# Editing a nanobody against a Nif11 domain-containing protein

The surface this nanobody covered was mostly helical, with hydrophobic side chains bordered by charged ones. It belonged to a Nif11 domain-containing protein from Lentisphaerota, and the sequence here may be just one domain of it.

Target: MSAEIARAFCVRMMTDEDFRAALAGVRETAEIDKIMADEKYSFTKDDLNKVVGEVVGHKLEEGELEKLVCGFYEEQMASGNPDACKVVVEWIRNLK

Starting nanobody: QVQLQESGGGLVQAGGSLRLSCAASGRTSSLNIVGWFRQAPGKEREFVATIRLSSGSTYYTDSVKGRFTISRDNAKNTVYLQMNSLKPDDTAVYYCAAIRFKINLNTPPEFYAYWGQGTQVTVSS

Modelled complex:
């Protein structure tokens, strides 16, 4: 159940540029929590780590999920917003 | 911002060969993986072969190993699927698809952001 929801979130992060922009455009992690609740994305950090590990082909190490998430925003960071992934990474770090 | 166009499909006798092309246009430098999928009538879309554009590494579904070869020409922004020893079971619409991110070559189709419109391959017995 929550693993399936985490998978759907991962698919959306990889395929929906507007969704990625919406997450990066907020000012604090509470706004991401609201987006997740509105979208009905409810999953644990373990669920997300497992899905992403399957997608990248190895078990994620400490800090690796945050690094991969920033990779989704590298175009924005290269084009003048070096902090584009900051709030999303903080949200990831606080996931239970 | 990325468009994919397949070509090279058609009707061929069993045992024959076809070469499919997937031409990419738009912001093609951001692409990491290009793959071929196929869908026969009444069936779900099936993985065929993928290639990582940066390294040339490939992955194939078991039923096409030794018969199909995926290759790339980065200068032309084109990926090819050479299909040899074709069988009636290879009959399907073949789709080219692409991913921006460095993930597994055997990743399921739902993770692919860009898709072509498909080209029909029909293998007669």
């Amino acid at each position: 159940m929550s693993a399936e929801i985490a998978r759907a979130f991962c698919v959306r992060m990889m395929t929906d540029e507007d969704f990625r922009a919406a997450l990066a455009g907020v000012r604090e992690t509470a706004e991401i929590d609201k987006i997740m609740a509105d979208e009905k994305y409810s999953f644990t950090k373990d669920d997300l780590n497992k899905v992403v590990g399957e997608v990248v082909g190895h078990k994620l190490e400490e800090g690796e999920l945050e690094k991969l998430v920033c990779g989704f925003y590298e175009e924005q960071m290269a084009s003048g917003n070096p902090d584009a992934c900051k709030v999303v990474v903080e949200w990831i770090r606080n996931l239970k | 911002q990325v468009q994919l166009q397949e070509s090279g499909g058609g009707l061929v006798q069993a045992g024959g060969s076809l070469r499919l092309s997937c031409a990419a246009s738009g912001r093609t430098s951001s692409l990491n993986i290009v793959g071929w999928f196929r869908q026969a009538p009444g069936k779900e879309r099936e993985f065929v072969a993928t290639i990582r554009l940066s390294s040339g590494s490939t992955y194939y579904t078991d039923s096409v190993k030794g018969r199909f070869t995926i290759s790339r020409d980065n200068a032309k922004n084109t990926v090819y699927l050479q299909m040899n020893s074709l069988k009636p079971d290879d009959t399907a619409v073949y789709y080219c698809a692409a991913i921006r991110f460095k993930i597994n070559l055997n990743t399921p189709p739902e993770f692919y952001a860009y898709w072509g419109q498909g080209t029909q391959v029909t293998v007669s017995s």

Every structure and outcome below was computed, and none was measured at the bench. Numbering runs sequentially along each chain rather than following an antibody scheme.

At the start, the binder's CDR3 loop lay across target Val11, Met14, Val55 and Phe72 and formed salt bridges with target Arg7 and Glu75. Each mutant was made from the best design so far and compared with it. All edits were to the binder.

## Lys102 to Arg and Asn104 to Leu

Changing Lys102 to Arg and Asn104 to Leu, both in CDR3, gave a mutant predicted to bind better. Position 102 only grazed target Val56 either way. Leu104 kept the backbone hydrogen bond to target Val55, but traded asparagine's packing there and its hydrogen bond to the Glu54 backbone for packing against Val56 and Gly57. That nonpolar contact may have helped, although neither edit was tested alone. Both were carried forward.

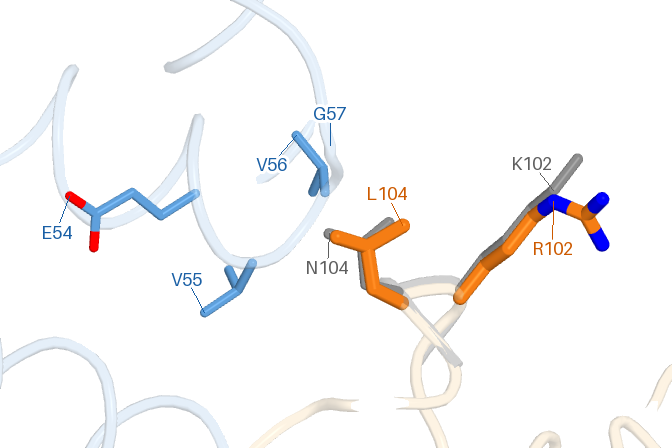
Lys102 to Arg and Asn104 to Leu near target Glu54 through Gly57, with old side chains gray, new ones orange and target residues blue. These views use one predicted model apiece and draw its polar contacts as dashes; the text counts only contacts that most of the models share.

## Phe101 to Gly and Ile103 to Trp

With Phe101 to Gly and Ile103 to Trp, the mutant scored far below the best design so far. Phe101 had rested against target Met14 and Phe72, and Ile103 against Met14 and Val55. No reliable binding pose remained, perhaps because glycine left a hole, tryptophan crowded the interface, or both.

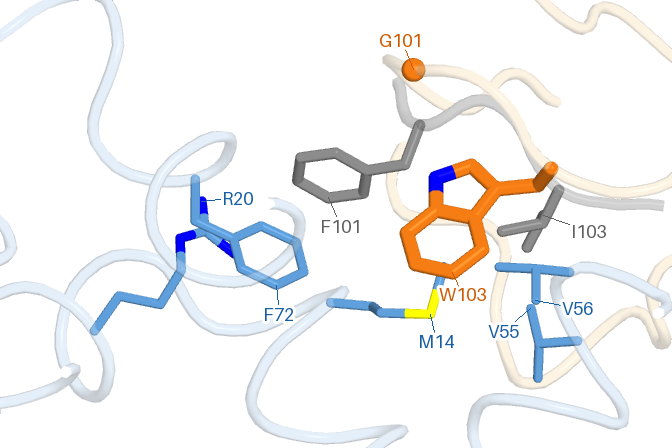
Phe101 to Gly and Ile103 to Trp near target Met14, Val55 and Phe72.

## Phe111 to Arg and Ala113 to Thr

Pairing Phe111 to Arg with Ala113 to Thr, further along CDR3, made the modelled interaction much weaker. Phe111 had nestled among target Arg7, Val11, Met14 and Val55, while Ala113 touched Thr15. The mutant could not be placed with confidence. A positive charge in a greasy site beside target Arg7 was a plausible cause.

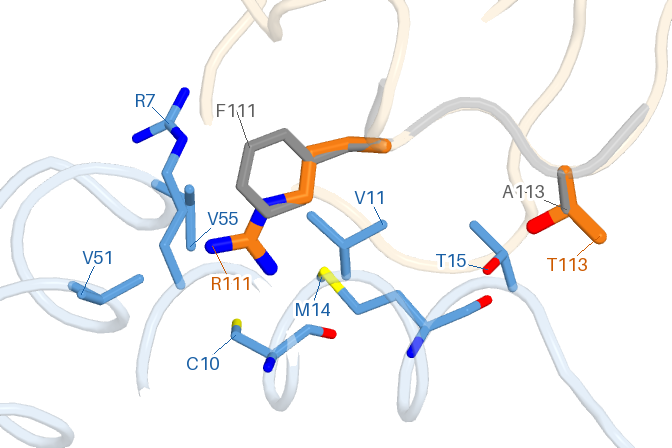
Phe111 to Arg and Ala113 to Thr, overlaid on the earlier pose, near target Arg7, Met14 and Thr15.

## Phe111 to Glu and Ala113 to Asn

The mutant with Phe111 to Glu and Ala113 to Asn underperformed heavily in silico. The same contacts gave way to an uncertain pose. Failure with either charge suggested that position 111 needed a hydrophobic side chain, though position 113 changed both times.

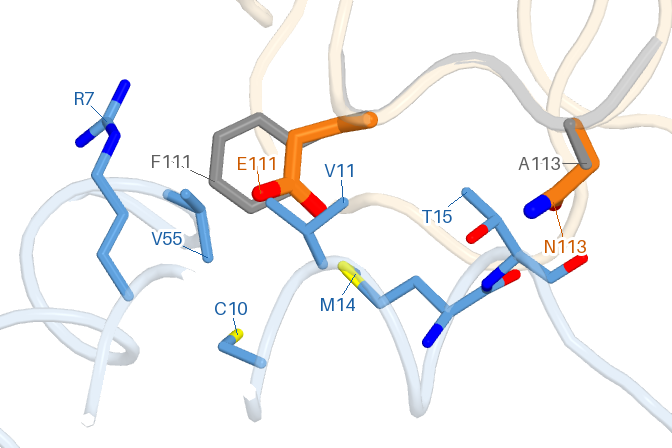
Phe111 to Glu and Ala113 to Asn, overlaid on the earlier pose, near target Val11, Met14 and Thr15.

## Ile103 to Val

Ile103 to Val strengthened the modelled interaction and was kept. Isoleucine had touched target Met14 and Val55, whereas valine, one carbon smaller, packed only against Val55. The contacts alone did not explain the gain.

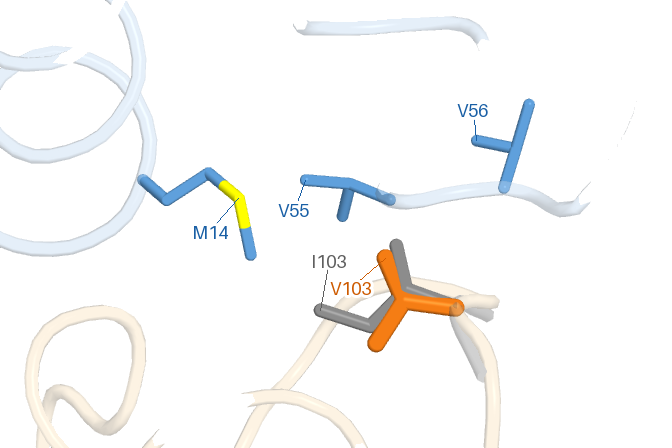
Ile103 to Val beside target Met14, Val55 and Val56.

## Val103 to Ile and Ala113 to Glu

Combining Val103 to Ile with Ala113 to Glu was expected to give a much weaker binder. Packing against target Val55 and Thr15 gave way to no dependable pose. Since the earlier Ile103 design had held its pose, glutamate was the likelier culprit, possibly because target Glu17 and Glu75 made this side acidic.

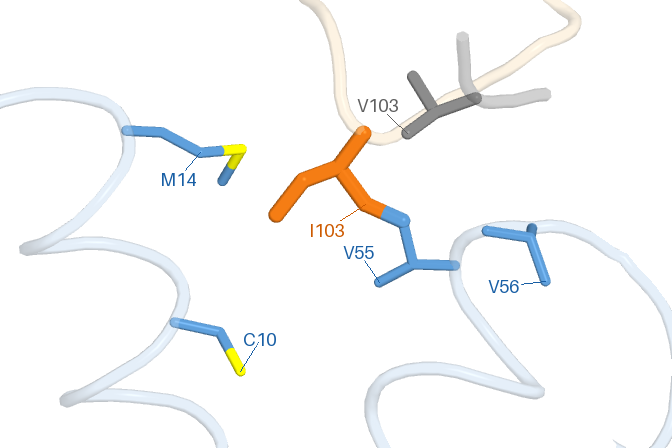
Val103 to Ile beside target Met14 and Val55.

## Val103 to Ile and Leu104 to Phe

The mutant carrying Val103 to Ile and Leu104 to Phe was predicted to bind far worse. Position 103 still met target Val55. Phe104 retained the backbone hydrogen bond and the contact with target Gly57 but lost Val56. A flat ring may have fitted poorly, adding to the cost of restoring isoleucine.

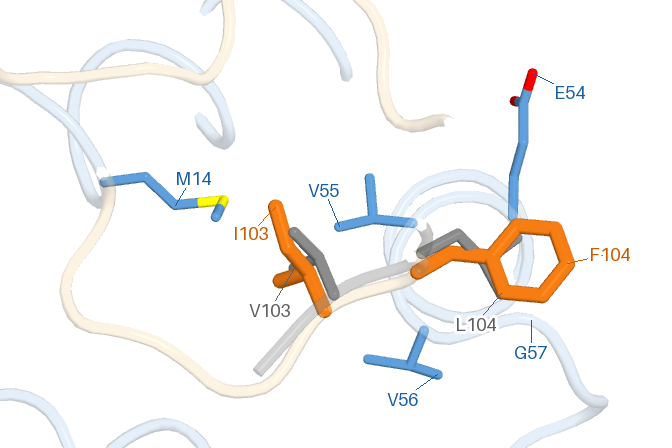
Val103 to Ile and Leu104 to Phe near target Val55, Val56 and Gly57.

## Arg27 to His and Tyr114 to Trp

Arg27 to His in CDR1, with Tyr114 to Trp in CDR3, scored about level with the best design so far, and neither was kept. A hydrogen bond replaced the salt bridge from position 27 to target Glu75, perhaps compensating for it. Neither residue at 114 made lasting contact with the target.

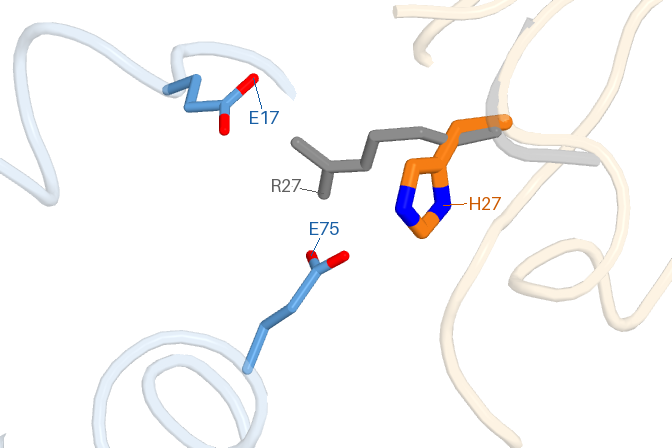
Arg27 to His with target Glu17 and Glu75.

## Arg102 to Ala and Phe111 to Trp

With Arg102 to Ala and Phe111 to Trp, the mutant underperformed in silico. Position 102 still only brushed target Val56. Trp111 kept phenylalanine's contacts with target Arg7, Cys10, Val11, Met14 and Val55, and also reached Val51. The larger ring may have strained the fit, or losing arginine may have mattered indirectly.

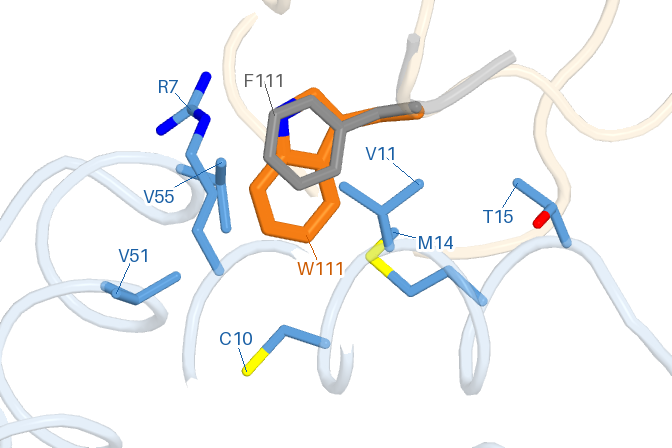
Phe111 to Trp among target Cys10, Val11, Val51 and Val55.

## Ile99 to Val and Phe101 to Asp

The modelled interaction got much weaker after Ile99 to Val and Phe101 to Asp. Position 99, in CDR3, remained in marginal contact with target Met14. Asp101 still lay against target Met14 and Phe72, but these nonpolar neighbors probably could not repay the cost of stripping water from a carboxylate. New packing between binder Arg27 and target Glu75 did not rescue the mutant.

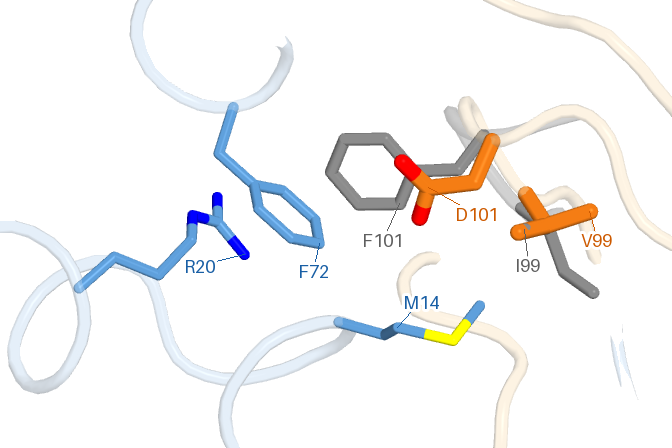
Ile99 to Val and Phe101 to Asp near target Met14 and Phe72.

## Glu110 to Tyr

Glu110 to Tyr, in CDR3, scored far below the best design so far. Tyrosine preserved the packing against target Val11 but lost the salt bridge to Arg7, and binder Phe111 lost its contact with that arginine too. The charge pair may therefore have also held Arg7 against the phenyl ring.

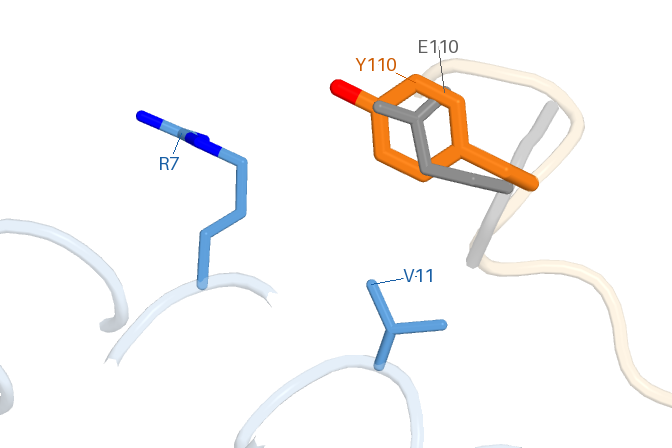
Glu110 to Tyr with target Arg7 and Val11.

## Leu104 to Ile

Leu104 to Ile left predicted binding essentially unchanged, so leucine stayed. The backbone hydrogen bond survived, while packing shifted from target Val56 and Gly57 to Val55 and Val56. Either branched aliphatic side chain seemed to suit this spot.

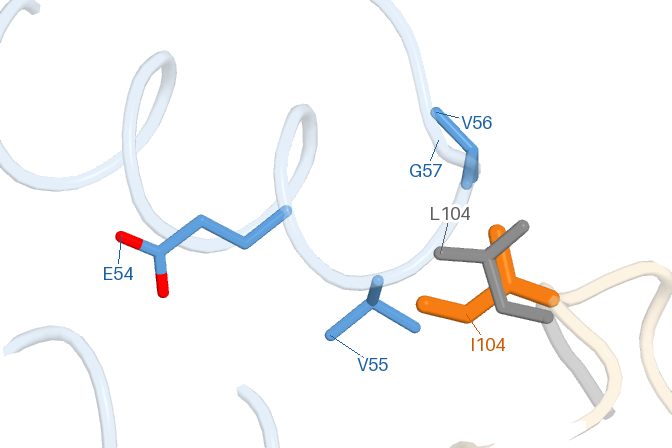
Leu104 to Ile beside target Val55, Val56 and Gly57.

## Phe101 to Leu

Phe101 to Leu was expected to make a weaker binder. Leucine reached target Met14 but no longer Phe72, suggesting that the ring's reach or aromatic character mattered. Target Glu75 also lost its salt bridge with binder Arg100 and gained packing from binder Arg27.

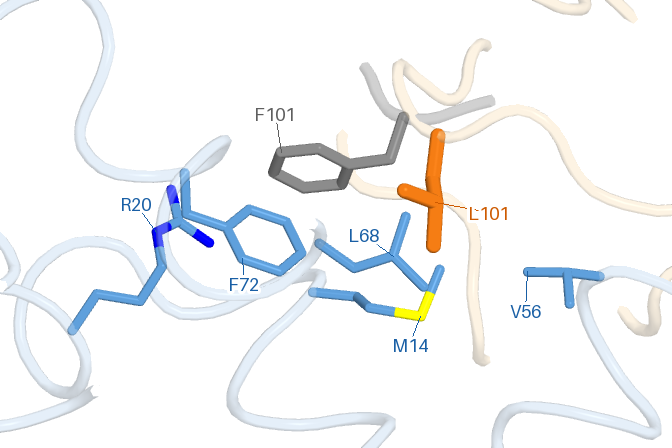
Phe101 to Leu near target Met14, Leu68 and Phe72.

## Tyr112 to Ser

After Tyr112 to Ser, in CDR3, the nanobody was predicted to bind far worse. Tyrosine had only skimmed target Thr15, yet the mutant had no trustworthy pose. Direct contacts did not account for this, but the ring may have supported the loop's shape.

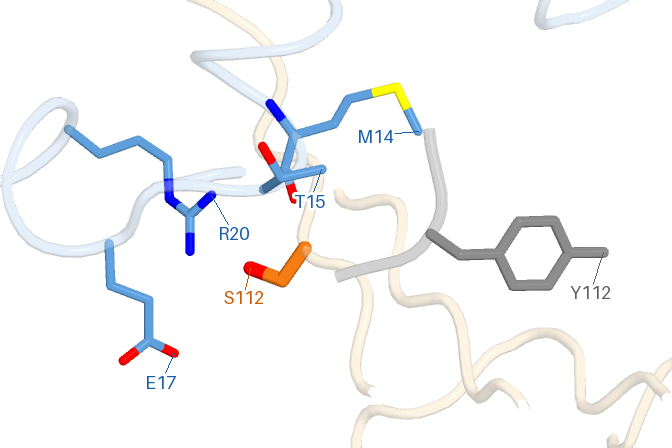
Tyr112 to Ser, overlaid on the earlier pose, near target Met14 and Thr15.

## Arg100 to Thr and Phe111 to Ser

Together, Arg100 to Thr and Phe111 to Ser greatly weakened the modelled interaction. Arg100, in CDR3, had formed salt bridges with target Glu17 and Glu75, despite lying near the like-charged Arg20, and Phe111 had filled the hydrophobic site around target Val11. Either loss could have explained why the pose became uncertain.

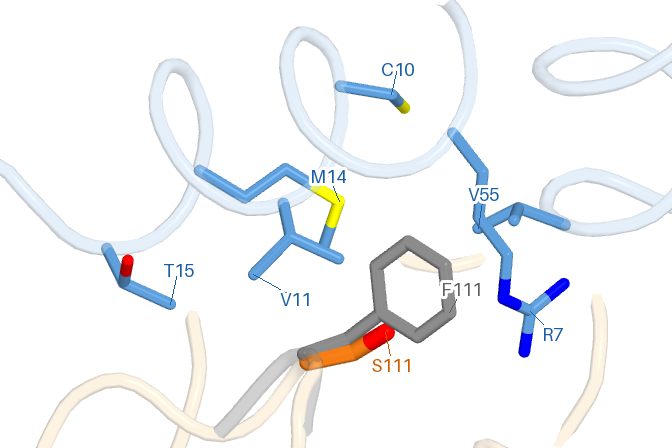
Phe111 to Ser, overlaid on the earlier pose, near target Val11, Met14 and Val55.

## Phe111 to Tyr

Phe111 to Tyr underperformed by a wide margin in silico. One added hydroxyl was enough to leave the binder without a reliable placement. The site lined by target Cys10, Val11, Met14 and Val55 presumably offered that polar group no good hydrogen-bonding partner.

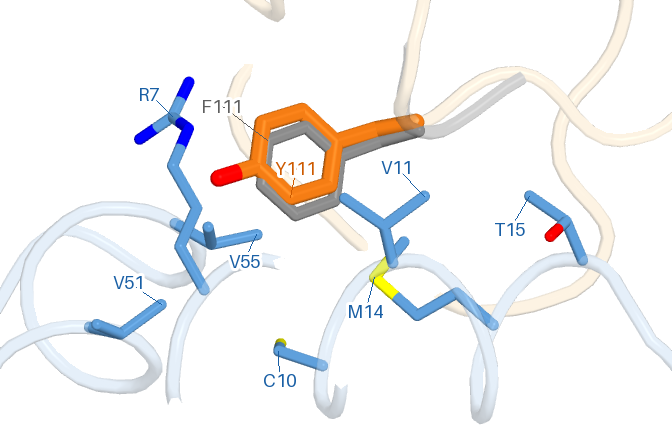
Phe111 to Tyr, overlaid on the earlier pose, among target Cys10, Val11, Val51 and Val55.

## Tyr112 to Trp and Ala113 to Gln

The mutant with Tyr112 to Trp and Ala113 to Gln outperformed the best design so far in silico, and both edits were kept. Position 112 still hardly met target Thr15. Where alanine had touched Thr15, Gln113 packed against target Met14 and hydrogen-bonded to its backbone and to Gln76.

Binder Arg27 and Arg100 both lost their salt bridges to target Glu75. Arg27 instead bonded to the backbone of target Glu75 and Gln76 and lay against Ala78, while Arg100 was no longer close to target Arg20. Glutamine's neutral amide offered a plausible explanation for the gain, but the two edits were not separated.

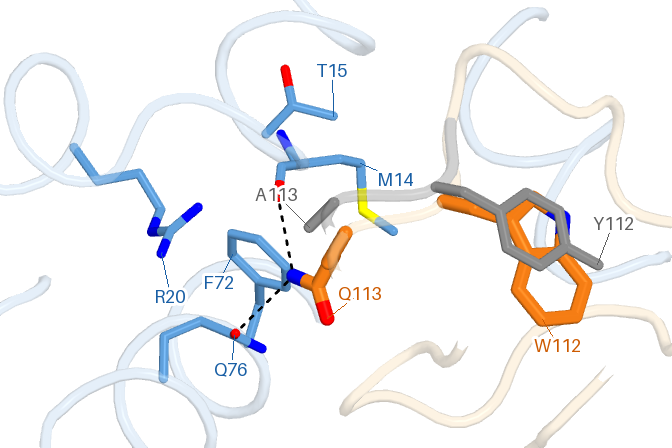
Tyr112 to Trp and Ala113 to Gln near target Met14, Thr15 and Gln76.

## The final design and what the target favored

That last mutant was the overall best and was predicted to bind far better than the starting nanobody, with a confidently modelled interface. It carried Lys102 to Arg, Ile103 to Val, Asn104 to Leu, Tyr112 to Trp and Ala113 to Gln.

Final nanobody: QVQLQESGGGLVQAGGSLRLSCAASGRTSSLNIVGWFRQAPGKEREFVATIRLSSGSTYYTDSVKGRFTISRDNAKNTVYLQMNSLKPDDTAVYYCAAIRFRVLLNTPPEFWQYWGQGTQVTVSS

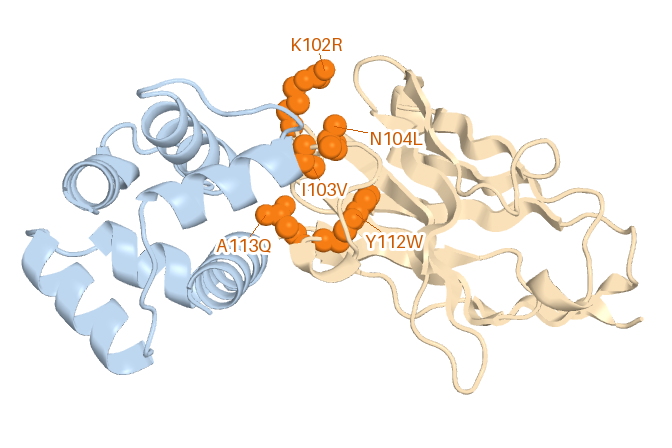
The final complex, with the target pale blue, the binder pale orange and side chains that differ from the start as orange spheres.

The predictions favored a hydrophobic CDR3 core, with binder Phe111 against target Cys10, Val11, Val51 and Val55, and binder Phe101 against target Leu68, Gly71 and Phe72. Beside these, they preferred a compact valine at binder position 103 and leucine or isoleucine at 104, whose backbone bonded to target Val55.

Around that core, they favored binder Glu110 opposite target Arg7 and a large aromatic residue at 112. Alongside Trp112, they favored glutamine at 113, reaching target Met14 and Gln76. Salt bridges to target Glu75 appeared replaceable.

The predictions argued against polar or charged replacements for either core phenylalanine, even tyrosine at 111, and against shrinking 101 or 112 or giving up the charge at 110. Bulky aromatics at 103 or 104, tryptophan at 111 and an acid at 113 also looked unfavorable, though that evidence came from paired edits.